# Substitutions in a minibinder against photoactive yellow protein

The target is photoactive yellow protein from Myxococcales, or possibly one domain of it. The binding site spans helix, strand and loop segments and mixes nonpolar side chains with charged ones.

Target sequence: MRHGILEAESLTEDRLGQLSPEEFDALPFGAIKLDAEGRVLIYNAAESAFSRRKPVSVLGRRFFEEVAPCTNVASFRGRFDTLVERGHGTESFDFQFRFRWGTRNVRIRLMVLGDGSRWVFVTAVLTALIPLGEG

Starting minibinder, 93 residues: NKAIEALEAKVAFYRKALRKVVDEVEEDKLTQRQYRKIQKFMEQMSRAGDRLRKIKKSGGDAGEEFRKVLEEFQRLLPSAFDNPKALKKLLNQ

On the target, Leu41, Pro55, Val56 and Leu59 offer nonpolar surface along with Gly60, while Asp25, Asp35, Glu37, Arg39, Lys54 and Arg61 supply charge. The binder faces them with its first two helices and the connecting loop. All structures and binding effects here are computed, not measured. Each variant is made from the reference, meaning the best design so far, and compared with it. Substitutions always refer to the binder.

1. p.Met42Phe changes a helix 2 residue that rests against target Leu59 and Gly60. It yields a binder predicted to grip the target far more firmly than the starting design. Phe42 keeps both partners, and its broad, rigid ring probably covers the surface at the glycine better than flexible methionine does. The gain comes despite the loss of salt bridges from binder Arg15 to target Glu37 and from binder Glu43 to target Lys33. This variant becomes the reference.

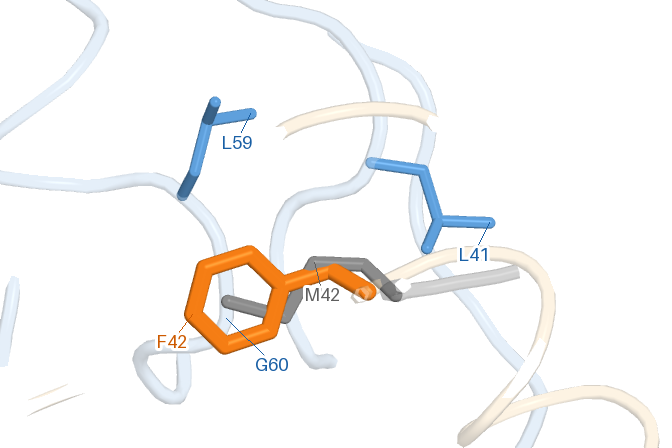
p.Met42Phe, with the old side chain in gray, the new one in orange, and target Leu41, Leu59 and Gly60 in blue. These views use one predicted model apiece and draw its polar contacts as dashes; some don't hold up in repeat predictions, and the text doesn't count them.

2. p.Ser46Asn replaces a helix 2 serine that sits against target Asp35 and hydrogen-bonds to it. Modelling suggests much poorer binding. No reliable bound arrangement emerges, so the new contacts are unknown. Asparagine can also donate a hydrogen bond, which points to size or geometry as the likely problem. Ser46 stays.

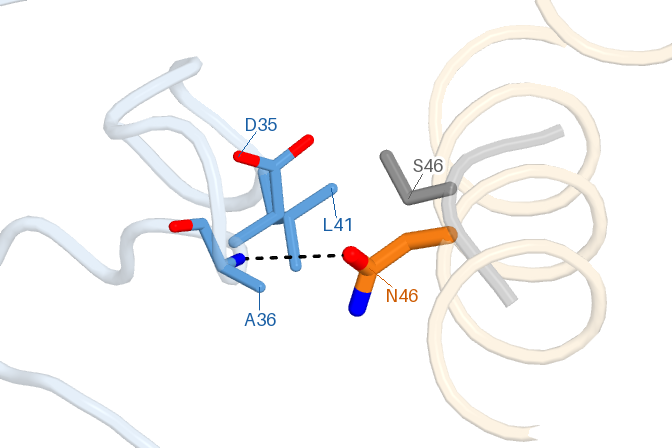
p.Ser46Asn beside target Asp35, Ala36 and Leu41.

3. p.Glu27Ser/p.Leu30Ile alters the binder's loop, where Glu27 touches target Lys54 and Leu30 touches target Val56. The variant's predicted grip is tighter than before. Both new residues keep those partners, while binder Val22 loses contact with target Val56. The contacts do not explain the gain, and neither substitution can be credited alone. Both enter the reference.

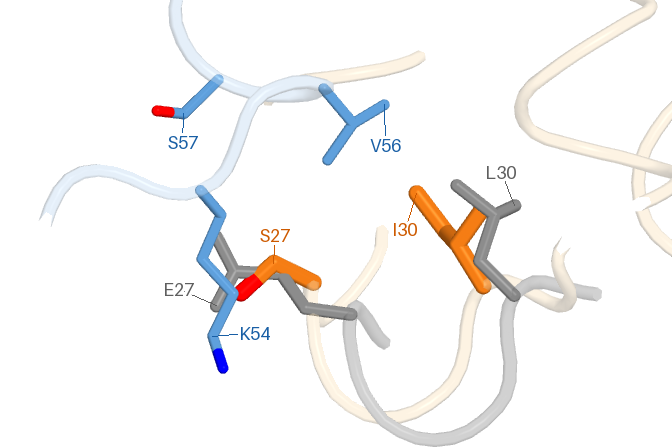
p.Glu27Ser/p.Leu30Ile with target Lys54, Val56 and Ser57.

4. p.Glu43Phe/p.Ser46Arg changes two helix 2 residues: Glu43 grazes target Leu41, and Ser46 hydrogen-bonds to target Asp35. The variant is predicted to perform far worse than the reference and cannot be placed on the target with confidence. Arginine could in principle pair with aspartate but may be too long here, and the phenylalanine may also contribute. Neither is kept.

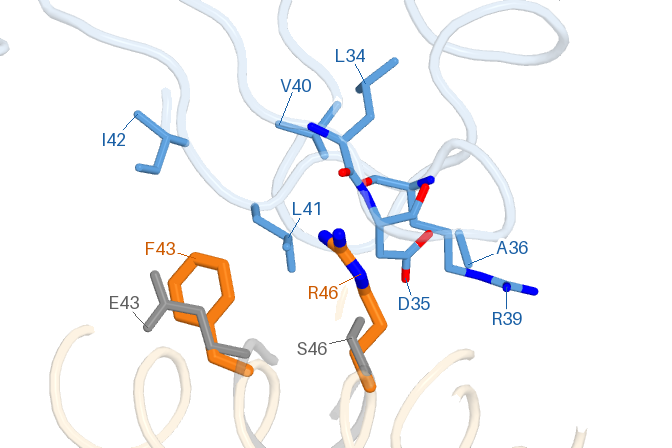
p.Glu43Phe/p.Ser46Arg laid onto the reference pose, near target Asp35, Arg39, Leu41 and Ile42.

5. p.Gln39Trp replaces a helix 2 glutamine that hydrogen-bonds to the backbone of target Leu41. The resulting binder is expected to grip far less firmly, and its position on the target is uncertain. The bulky indole probably cannot reproduce the amide's bond in the space available. Gln39 stays.

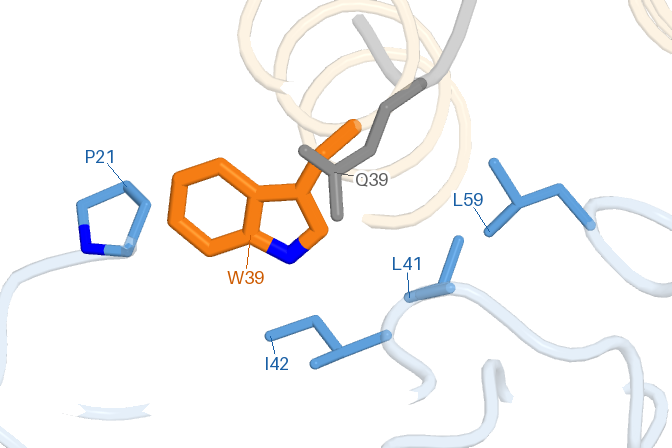
p.Gln39Trp among target Pro21, Leu41, Ile42 and Leu59.

6. p.Arg19Met/p.Ser46Leu involves both helices. Arg19, in helix 1, hydrogen-bonds to the backbone of target Val56 and Leu59 and lies against target Ser57 and Arg61, while Ser46 bonds to target Asp35. Calculation suggests much poorer binding, with no dependable pose. Neither nonpolar replacement can donate those hydrogen bonds, so either could be responsible. The reference is unchanged.

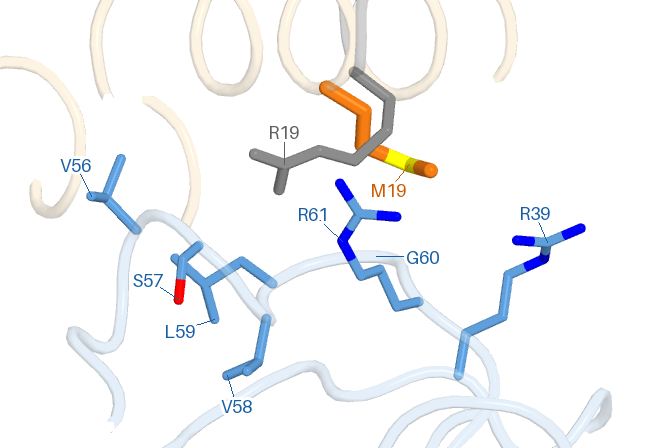
p.Arg19Met with target Val56, Ser57, Leu59 and Arg61.

7. p.Gln39Val/p.Ser46Lys replaces the helix 2 residues that bond to the target's Leu41 backbone and to its Asp35. The modelled grip is far looser than before, and no well-defined complex results. Valine has no polar group to offer the backbone, and lysine may be too large despite its complementary charge, but their effects cannot be separated. Both are dropped.

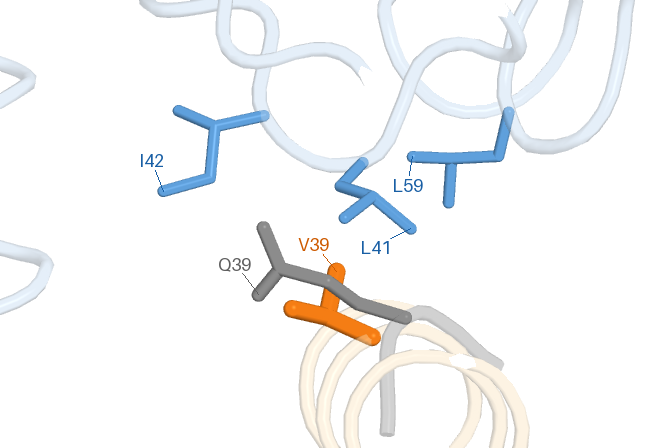
p.Gln39Val laid onto the reference pose, beside target Leu41, Ile42 and Leu59.

8. p.Arg19Ala shortens the side chain that reaches the backbone of target Val56 and Leu59. Against the target, the variant is predicted to perform far worse than the reference. Ala19 makes no lasting contact, and binder Ser46 loses its hydrogen bond to target Asp35. Binder Arg15 regains its salt bridge to target Glu37 and binder Val22 again touches target Val56, but these do not compensate. Arg19 appears to anchor helix 1 and is retained.

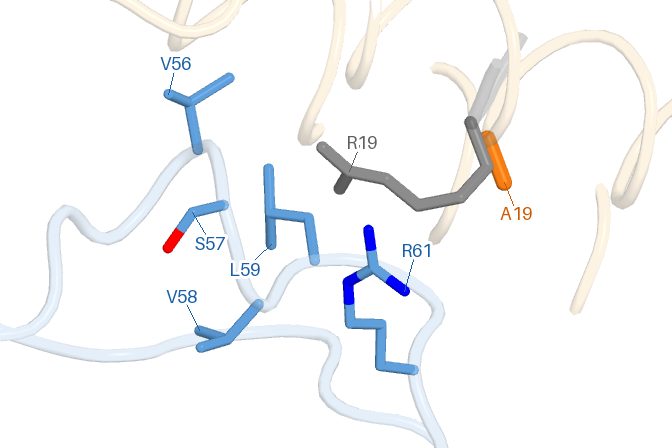
p.Arg19Ala facing target Val56, Ser57, Leu59 and Arg61.

9. p.Asp23Trp/p.Tyr35Phe changes a helix 1 aspartate that forms a salt bridge with target Arg61, and a helix 2 tyrosine that lies over target Pro55, Val56 and Leu59. The pair yields a binder predicted to grip far less firmly, with no trustworthy placement. Removing the salt bridge or adding tryptophan's bulk could explain this, although this variant alone cannot distinguish the two substitutions. The reference stands.

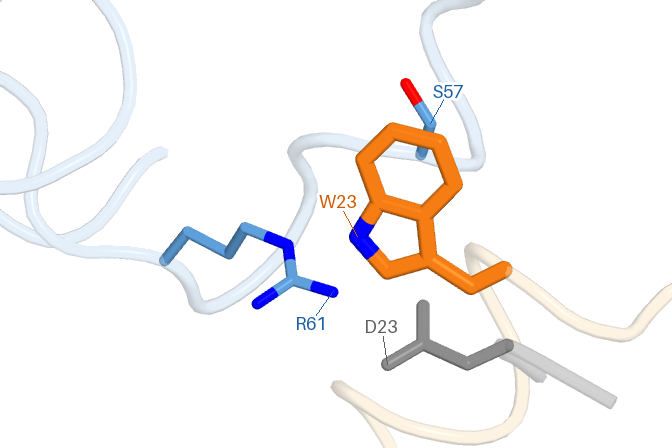
p.Asp23Trp laid onto the reference pose, near target Ser57 and Arg61.

10. p.Tyr35Trp exchanges the ring that covers target Pro55, Val56 and Leu59. Modelling suggests much poorer binding and leaves the pose unresolved. Tryptophan generally suits nonpolar surfaces, so its larger, differently shaped ring is the likely difficulty. It is not adopted.

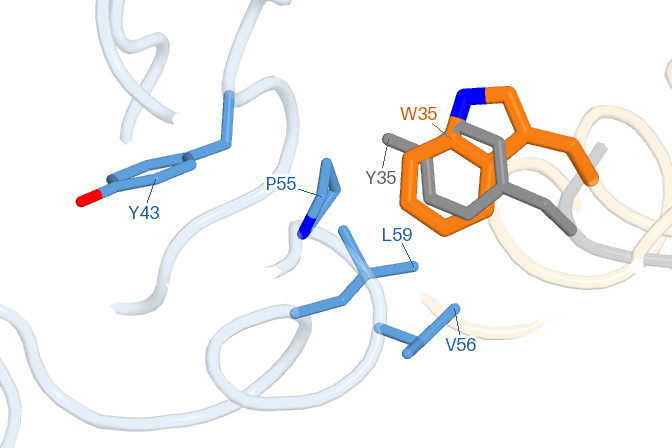
p.Tyr35Trp with target Tyr43, Pro55, Val56 and Leu59.

11. p.Arg19Gln puts a neutral amide in place of the arginine bonded to the backbone of target Val56 and Leu59. The predicted grip is looser than before. Gln19 keeps the bond to target Leu59 and touches target Gly60, but the Val56 bond is gone. Binder Ser46 also leaves target Asp35, and binder Arg53 loses its salt bridge to target Glu37. Glutamine seems to do part of arginine's job, consistent with a smaller penalty than alanine's. Arg19 stays.

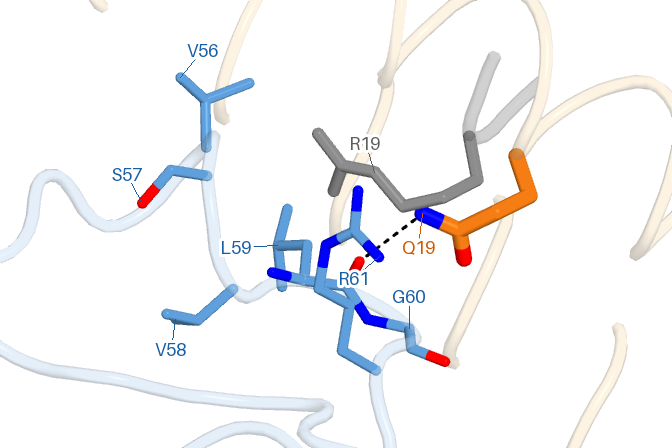
p.Arg19Gln alongside target Val56, Leu59, Gly60 and Arg61.

12. p.Ile38Phe/p.Arg53Lys alters helix 2, where Ile38 touches target Val56 and Arg53 lies against target Glu37 in a salt bridge. The variant is computed to perform far worse than the reference. Phe38 still meets the valine, and Lys53 keeps the salt bridge but loses the close packing. Crowding by the ring or a poorer fit by lysine could each account for the drop. Neither is carried forward.

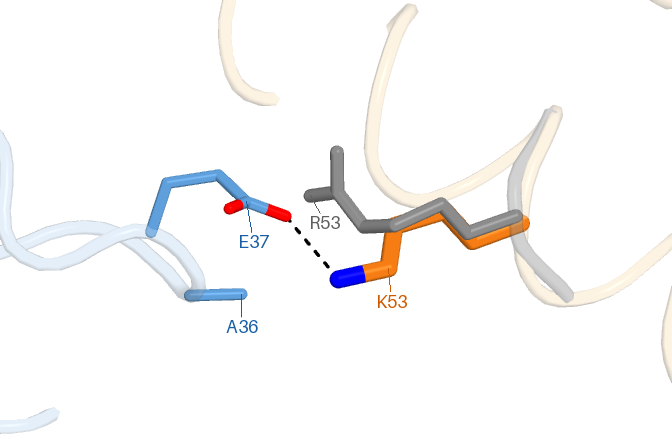
p.Arg53Lys beside target Ala36 and Glu37.

13. p.Arg15Asp/p.Glu43Lys reverses two charges. Arg15, in helix 1, rests against the like-charged target Arg39, and Glu43 lightly brushes target Leu41. The resulting binder is expected to grip far less firmly, and its bound geometry is uncertain. Aspartate might seem a natural partner for the target arginine, but it may be too short to preserve the contact, or the cost may come from Lys43. Both are discarded.

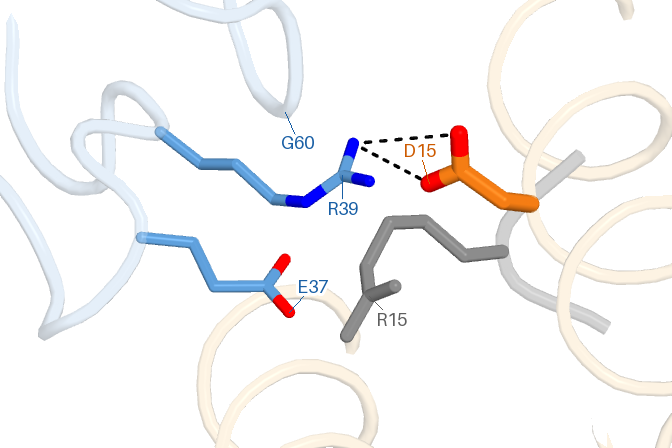
p.Arg15Asp with target Glu37, Arg39 and Gly60.

14. p.Gln39Leu swaps the glutamine bonded to the target's Leu41 backbone for a nonpolar residue of similar size. Calculation suggests poorer binding. Leu39 makes only glancing contact with target Leu41 and Leu59, apparently too little to repay the lost hydrogen bond. The reference keeps Gln39.

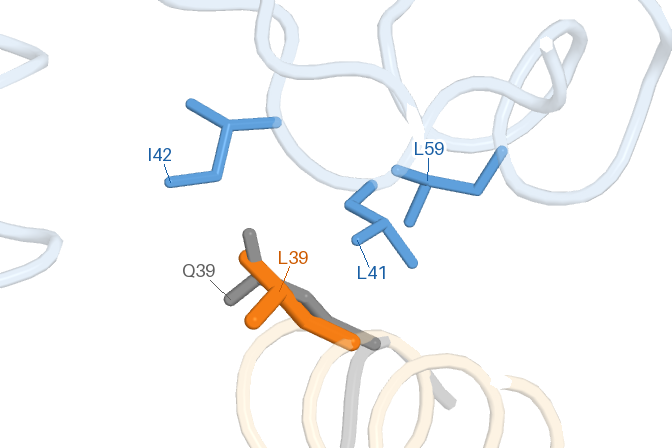
p.Gln39Leu near target Leu41, Ile42 and Leu59.

15. p.Arg15Tyr replaces the helix 1 arginine that lies against target Arg39. The modelled grip is far looser than before. Tyr15 touches target Arg39 and Gly60 and hydrogen-bonds to target Asp35, while binder Ser46 loses both its bond and its packing with that aspartate. The tyrosine may be displacing the serine, so relieving a like-charge contact and adding a bond need not bring a net gain. Arg15 stays.

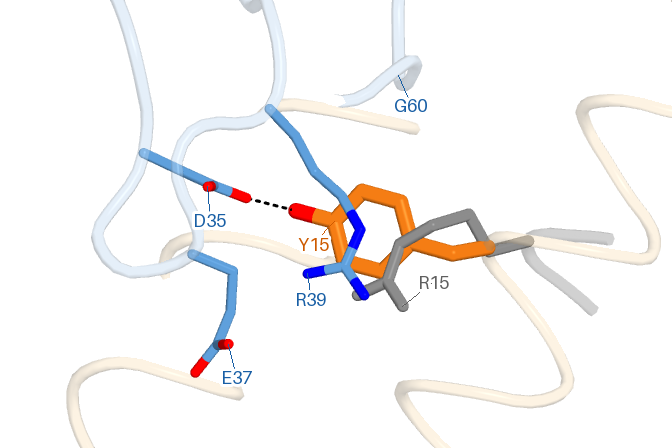
p.Arg15Tyr among target Asp35, Glu37, Arg39 and Gly60.

16. p.Ser46Arg/p.Arg53Tyr changes the helix 2 partners of target Asp35 and Glu37, respectively. The variant is predicted to perform far worse than the reference and settles into no clear pose. Tyrosine cannot form the salt bridge, and arginine may again be too bulky at position 46, though neither effect is isolated. The reference is unchanged.

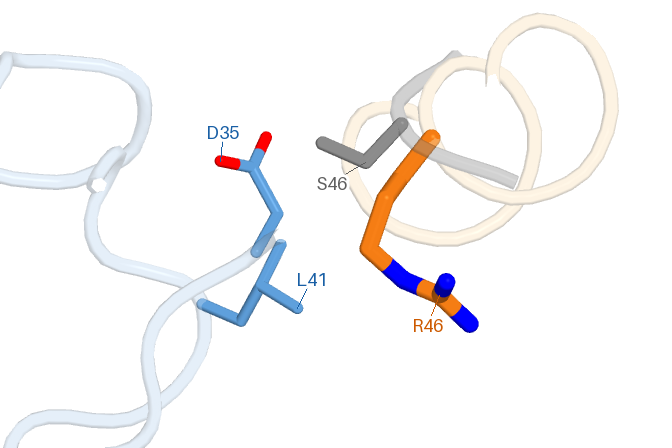
p.Ser46Arg laid onto the reference pose, beside target Asp35 and Leu41.

17. p.Arg36Leu/p.Gln39Ile replaces two polar residues in helix 2. Arg36 touches target Pro21 and forms a salt bridge with target Asp25, while Gln39 bonds to the target's Leu41 backbone. The pair yields a binder predicted to grip far less firmly. Leu36 meets target Pro21 and Glu22, Ile39 meets target Leu59, and binder Tyr35 loses contact with target Val56. The nonpolar contacts probably cannot make up for the salt bridge and hydrogen bond together. Neither substitution is kept.

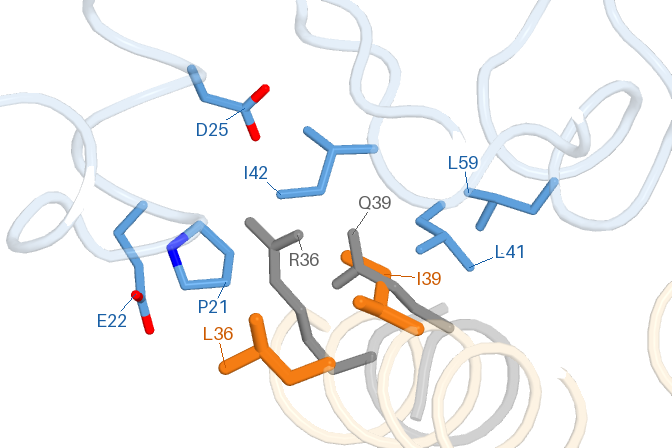
p.Arg36Leu/p.Gln39Ile with target Pro21, Glu22, Asp25, Leu41 and Leu59.

18. p.Tyr35Phe, now on its own, removes the hydroxyl from the ring over target Pro55, Val56 and Leu59. Modelling suggests better binding. Phe35 has the same partners, so the contacts offer no direct explanation, but a wholly nonpolar ring may be easier to bury on this patch. The result also points to p.Asp23Trp as the likely cause of the loss in variant 9. Phe35 enters the reference.

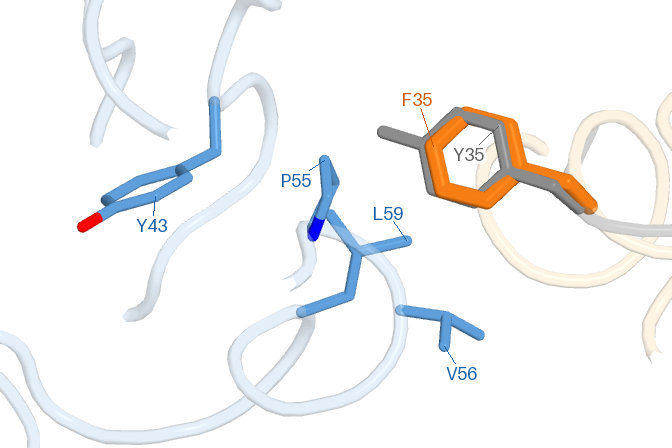
p.Tyr35Phe with target Tyr43, Pro55, Val56 and Leu59.

The best design overall is variant 18, which carries p.Glu27Ser/p.Leu30Ile/p.Tyr35Phe/p.Met42Phe. It is predicted to bind far better than the starting design, and its interface is modelled with confidence.

Final sequence: NKAIEALEAKVAFYRKALRKVVDEVESDKITQRQFRKIQKFFEQMSRAGDRLRKIKKSGGDAGEEFRKVLEEFQRLLPSAFDNPKALKKLLNQ

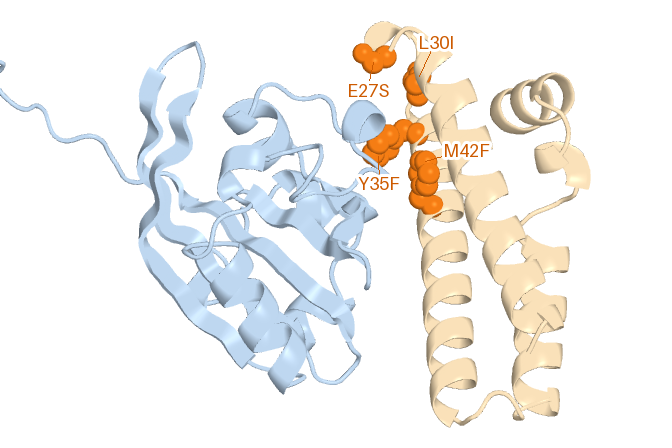
The whole final complex, with the target in pale blue, the binder in pale orange and the side chains that differ from the start as orange spheres.

Against this target, the predictions favor phenylalanine at two binder positions: 42, over target Leu59 and Gly60, and 35, over target Pro55, Val56 and Leu59. Position 42 gives the largest gain. In the loop, Ser27 and Ile30 are favored as a pair, with the isoleucine against target Val56.

Around these nonpolar contacts, the predictions favor hydrogen-bonding side chains of a particular reach: a long Arg19 for the backbone of target Val56 and Leu59, Gln39 for the backbone of target Leu41, and a small Ser46 for target Asp35. They also support keeping the salt bridges from binder Asp23, Arg36 and Arg53 to target Arg61, Asp25 and Glu37, respectively, though these positions are changed only alongside others.

The changes to avoid, on the same computed evidence, are larger residues at binder position 46, tryptophan at 35 or 39, and nonpolar replacements for the hydrogen-bonding side chains. A nearby like charge is not reason enough to remove an arginine, since every variant that replaces binder Arg15 or Arg19 is predicted to bind less well.